Scientist: The target is a DUF5615 domain-containing protein from Spirosoma: MNVLLDEQIDVRMKLALQEFSACTVQDKGWLGVKNGVLRERLNQEGFRFFITADKNIPFQQNLTLTNFTIILLDTPTLLWPHQQQFIPKLTTLLTLPPETLVKIVHISVEGLSRGKKIASLKILLEPEQILFL

The starting nanobody is: QVQLQESGGGLVQPGGSLRLSCAASGSLLSALLTGWYRQDPGKGRELVALILSDGDTFYAGSVKGRFTISRDNAKNTVYLEMSSLKPEDTAVYYCNAILRLGIGNYEYFWGQGTQVTVSS

Structure prediction before any mutation:
């Protein structure tokens, strides 16, 4: 197991990321599981990455207990045309070595998006900023 | 086969500067990620900086604004410019490159490391 997709992530992302053995919380039967239990299951099954569009970033209260990297897709909408534009950044970031020990990677939109086209994507690495909450 | 060799480490006073180089024996043009990590004895490797194939860069919060990663594709070399060095920057610094050899087939390359010591 390598990559778990949160429930806000379009199921087509699973196919787009299949070379990384991506699966969904629905595939695991983990829909509705509370964040504390979900974190423990991710740790126990050895997931490297959790991809979410939840801007309230799951697990942020307990990042020291998290053994995986959270990737936040700060997408304008949950529609597939927006989500699919994250794929190039995702396929690169999913190759991060296990030694990285990065807690949160935020992929944000920079500039003004027009219709379904995202202007540009910027990647932020901010584990220390989360600890100030 | 790619081999990575770090250089440029040494002893420097607090507030000083160093430039680390990571020379590759093969092409880094196809590398998805290259980066710098650092390690104290008995601890895991800490990410310091990354540069992606599209040129986007990332920095650990502890070094942001003080360190700069760059890549010179003509020389097959990745650099880490370090300024305003602090005693807590003391570590062995490693470079890393990740190449995609095929669908689902990635290879990870690490250098041997270069020591940076920040001490008065």

Colleague: The structures and effects discussed here are a model's predictions, likely but unverified by measurement.

Scientist: Numbering sequentially, binder L32 grazes target T92 and T95, while F58 in CDR2 rests on target I123 and L125. Could L32Y/F58V give the binder a tighter hold?

Colleague: No, the predicted hold is far looser, so the starting design stays. The model cannot place this variant reliably, and neither mutation can be blamed alone.

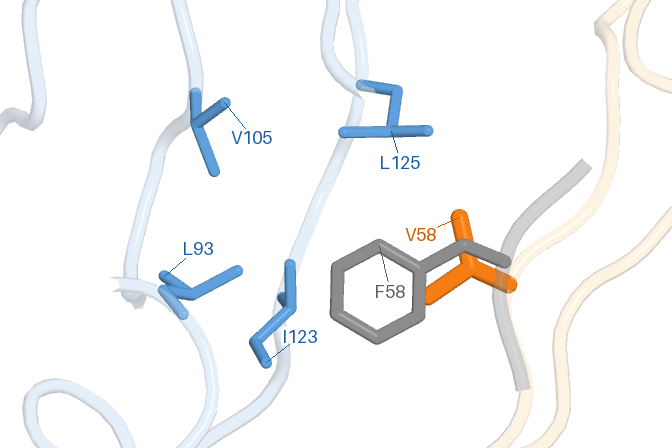
F58V near target L93, V105, I123 and L125, with the old side chain gray, the new one orange and target residues blue. Here and below, any dashes link polar atoms that lie close in one sampled model; the text counts only contacts that most of the models share.

Scientist: Binder Y59 brushes target L125, and I103 in CDR3 brushes target E19. What does Y59M/I103P do to affinity?

Colleague: It raises predicted affinity, and both mutations carry forward. M59 has no lasting contact and P103 still only skims E19. Proline may stiffen the loop, but the contacts don't explain the gain or apportion credit.

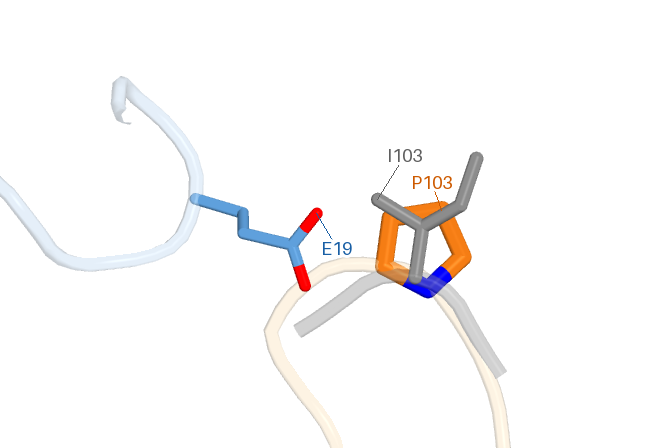
I103P beside target E19.

Scientist: D56 in CDR2 forms salt bridges with target K89 and K122. Would D56N bind less well than the best design so far?

Colleague: Yes, less well in the model. N56 keeps no stable contact, the binder shifts, and its D54 also loses K89. In this pose, the lysines probably need a charged partner.

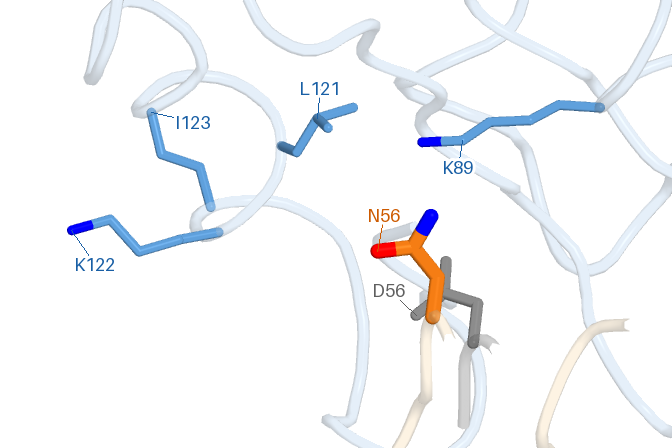
D56N with target K89, L121, K122 and I123.

Scientist: L50 in CDR2 lies against target L96. Does L50F outperform the best design so far?

Colleague: No, it is predicted to underperform. F50 still meets L96, but binder I98 loses target P97. The ring may be too bulky for its neighbours to stay seated.

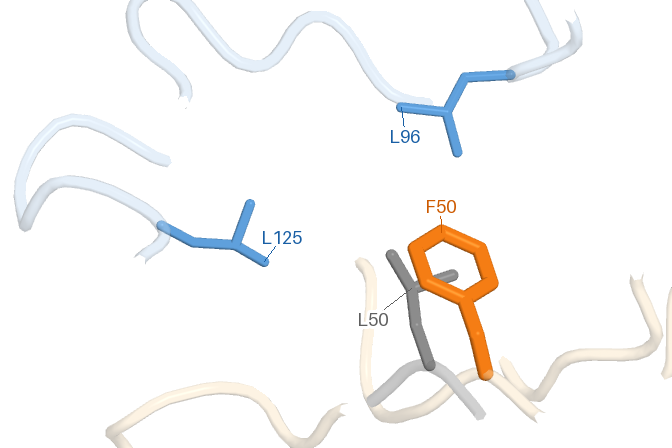
L50F with target L96 and L125.

Scientist: Could L50R, replacing that same contact with L96, tighten the hold?

Colleague: No, the modelled hold is looser, so leucine stays. In a shifted pose, R50 reaches target P97, forms a salt bridge with E99 and hydrogen-bonds to T100. But it leaves L96, and binder R100 loses its bridge to target E19. The new polar contacts apparently don't repay those losses.

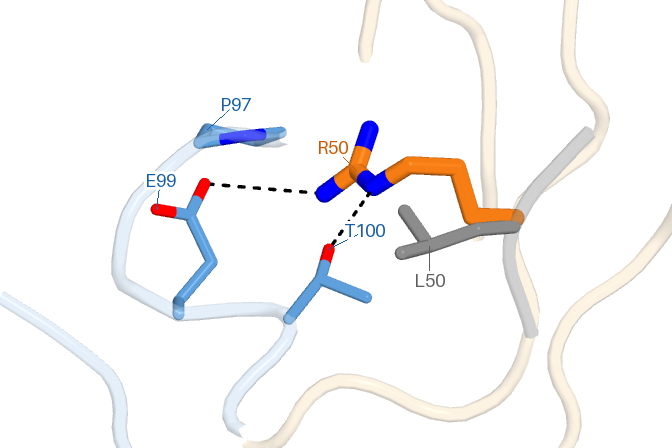
L50R with target P97, E99 and T100, the old binder overlaid on the new pose.

Scientist: L52 in CDR2 touches target T92 and I123. What does L52V do to affinity?

Colleague: It lowers predicted affinity and is dropped. V52 keeps T92 but loses I123, suggesting that valine is too short here.

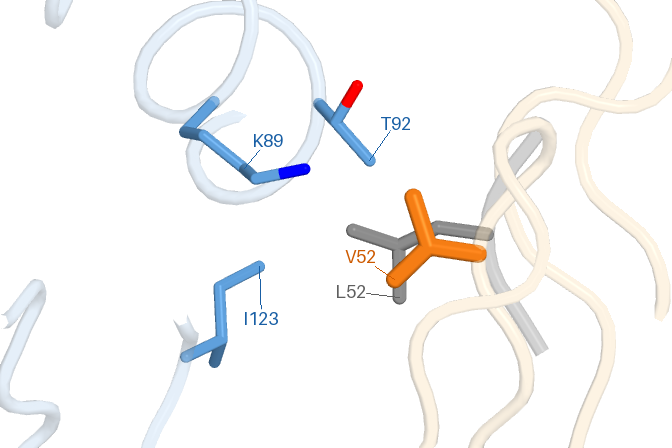
L52V with target K89, T92 and I123.

Scientist: L33 in CDR1 sits against target T92 and L96. Would L33I bind less well?

Colleague: No, it is expected to bind about as well, and leucine stays. I33 only grazes target T95, but the binder moves so that its R45 makes backbone hydrogen bonds with target E99 and L101, and its Y108 reaches L96. These gains may offset the loss.

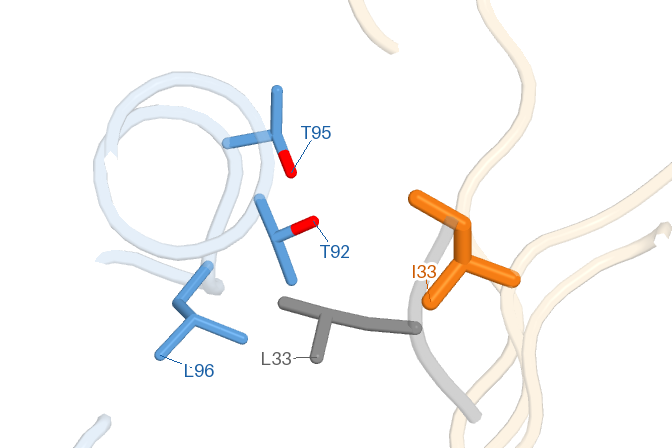
L33I with target T92, T95 and L96.

Scientist: Binder P103 only skims target E19. Does P103N outperform the best design so far?

Colleague: No, it falls far behind in the predictions. N103 has no persistent contact, and neighbouring G104 loses its backbone hydrogen bond to E19. Proline probably helps by shaping the loop for that bond.

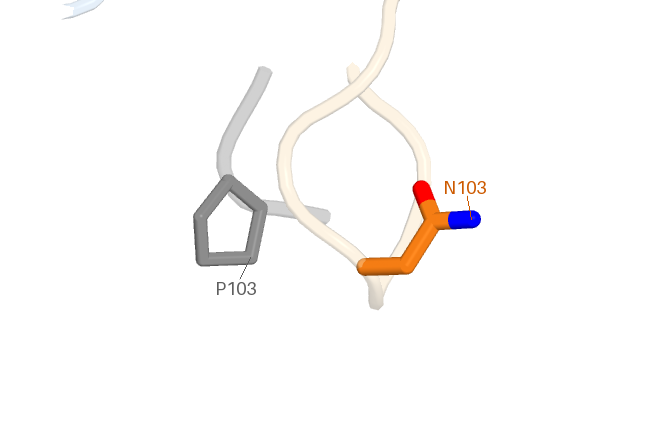
P103N, with the old binder overlaid on the new pose and no target residue near enough to draw.

Scientist: In CDR3, I98 rests on target T95 and P97, and G102 brushes E19. Could I98L/G102N give a tighter hold?

Colleague: No, the computed hold is much looser, with no trustworthy pose. Leucine branches differently and asparagine restricts the backbone more than glycine, but their effects can't be separated. Neither is kept.

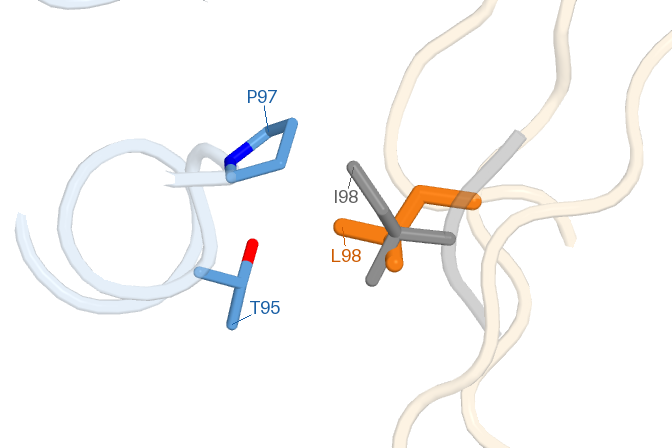
I98L with target T95 and P97.

Scientist: What does I98V alone do to affinity, given those contacts with T95 and P97?

Colleague: It raises predicted affinity and joins the best design so far. V98 keeps P97 and eases away from T95 as the pose shifts. Trimming one carbon may let the binder settle better, though the contacts alone don't show why.

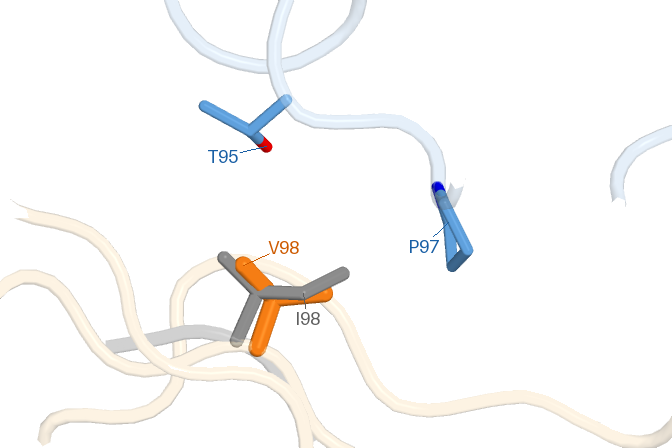
I98V with target T95 and P97.

Scientist: Y106 in CDR3 hydrogen-bonds to target E19 and lies against F20 and T95. Would Y106R bind less well?

Colleague: Yes, the model expects weaker binding, so tyrosine stays. R106 keeps only T95 and forms no salt bridge with E19. Tyrosine probably suits this spot because it offers both a ring for F20 and a hydrogen bond for E19.

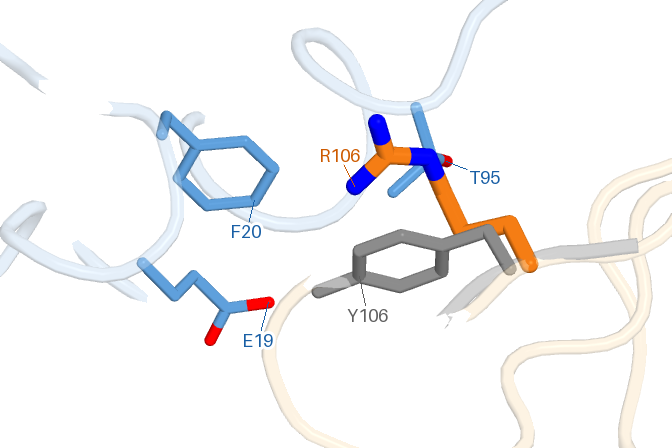
Y106R with target E19, F20 and T95.

Scientist: Binder L52 now rests on just target T92. Does L52K outperform the best design so far?

Colleague: Yes, it is predicted to outperform, and it is kept. K52 lies along T92 and hydrogen-bonds to it, so length with a polar tip seems useful. The pose also shifts: binder D54 and D56 lose target K89, while framework K43 and E46 reach target E128 and L47 meets L131. That rearrangement may share the credit.

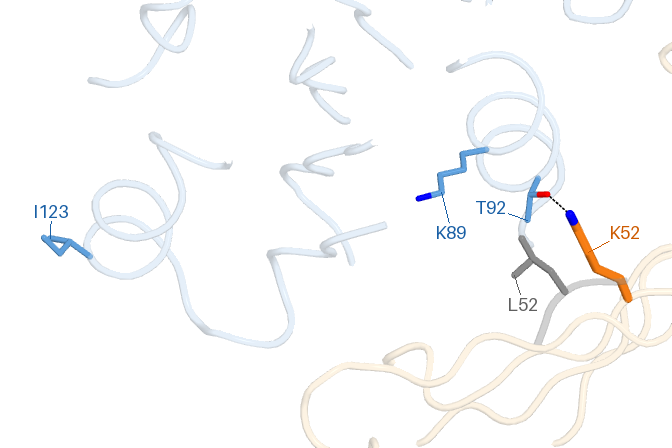
L52K with target K89, T92 and I123.

Scientist: L32 in CDR1 now leans on target T95. Could L32Q tighten the hold?

Colleague: No, the predicted hold stays similar, and leucine remains. Q32 only brushes target T91 and T95, and binder K52 loses T92. The contacts don't explain why that costs so little.

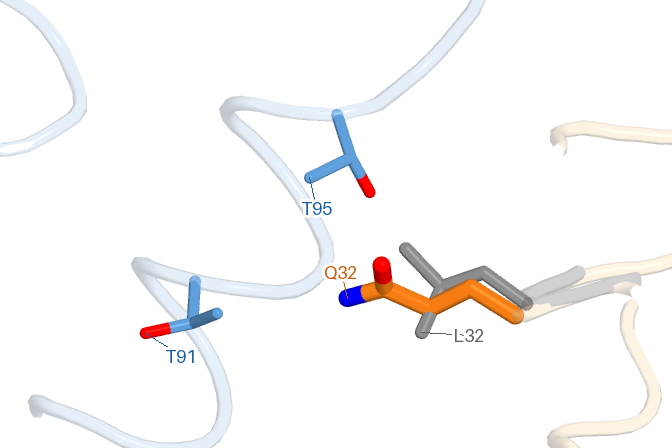
L32Q with target T91 and T95.

Scientist: Binder F58 now lies against target L131 and L133. What does F58E do to affinity?

Colleague: It raises computed affinity and carries forward. E58 rests against target K89 and forms a salt bridge with it, plausibly replacing the pairing that D54 and D56 lost. Binder G61 also gains a backbone hydrogen bond with target F132, although framework Y37, K43 and R45 give up contacts.

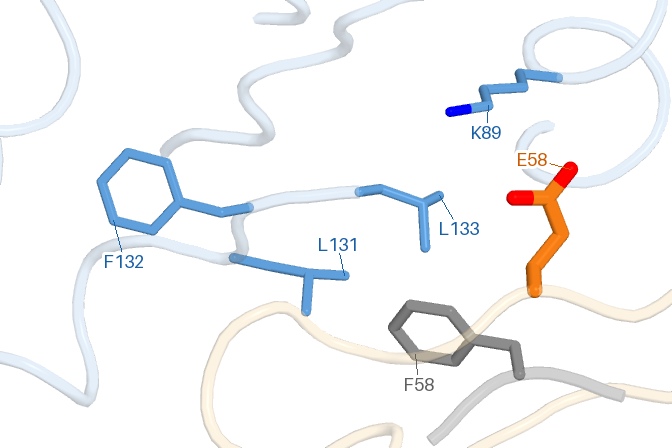
F58E with target K89, L131, F132 and L133.

Scientist: Binder L33 still touches target T92. Would L33H bind less well?

Colleague: Yes, far less well in the model, so it is dropped. H33 leaves T92 and only skims T95, while binder K64 comes near the like-charged target K89. Since isoleucine was tolerated earlier, a polar ring may fit poorly where an aliphatic side chain serves.

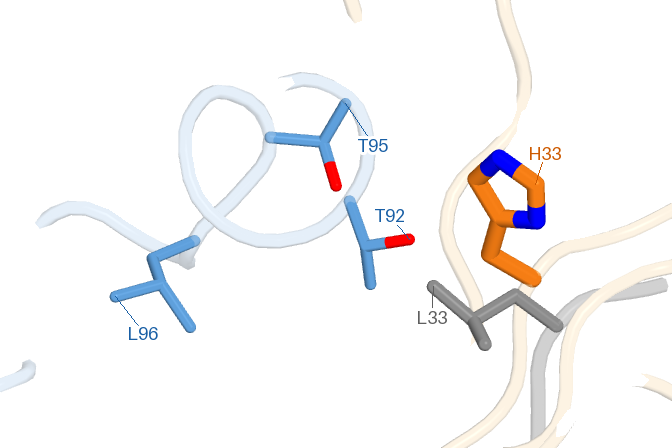
L33H with target T92, T95 and L96.

Scientist: Binder V98 now just grazes target T95. Does V98S outperform the best design so far?

Colleague: No, it is predicted to underperform. S98 grazes T95 too, but binder Y106 loses target F20. Valine's nonpolar bulk may support the loop that presents the tyrosine.

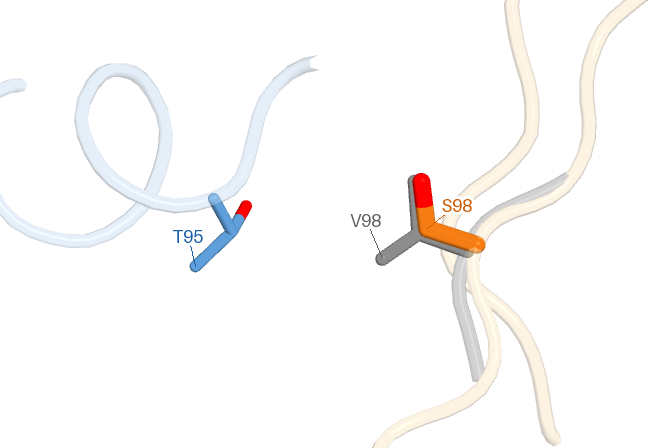
V98S beside target T95.

Scientist: Which design comes out best overall?

Colleague: The one carrying L52K/F58E/Y59M/I98V/I103P, predicted to bind far better than the start, with a confidently modelled interface: QVQLQESGGGLVQPGGSLRLSCAASGSLLSALLTGWYRQDPGKGRELVALIKSDGDTEMAGSVKGRFTISRDNAKNTVYLEMSSLKPEDTAVYYCNAVLRLGPGNYEYFWGQGTQVTVSS

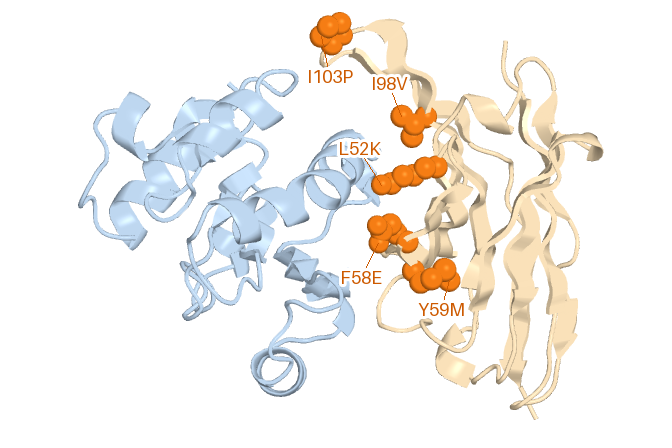
The final complex, with the target pale blue, the binder pale orange and the side chains that differ from the start as orange spheres.

Scientist: What does this target want from a binder?

Colleague: The predictions favor nonpolar and aromatic cover along target T92 to T100. Binder L33 and L50 meet T92 and L96, Y108 spans T95 to P98, and W110 and Y37 cover the far end. Target E19 takes a salt bridge from binder R100 and hydrogen bonds from the G104 backbone and Y106, whose ring also meets target F20. Proline at binder 103 and valine at 98 appear to support that loop.

In CDR2, they favor lysine at 52 for target T92 and an acidic partner for target K89, finally E58. Framework L47 and G61 add contacts with target L131 and F132.

They disfavor histidine at binder 33, phenylalanine or arginine at 50, valine at 52, serine at 98, asparagine at 103 and arginine at 106, as well as removing an acid while it pairs with the target's lysines.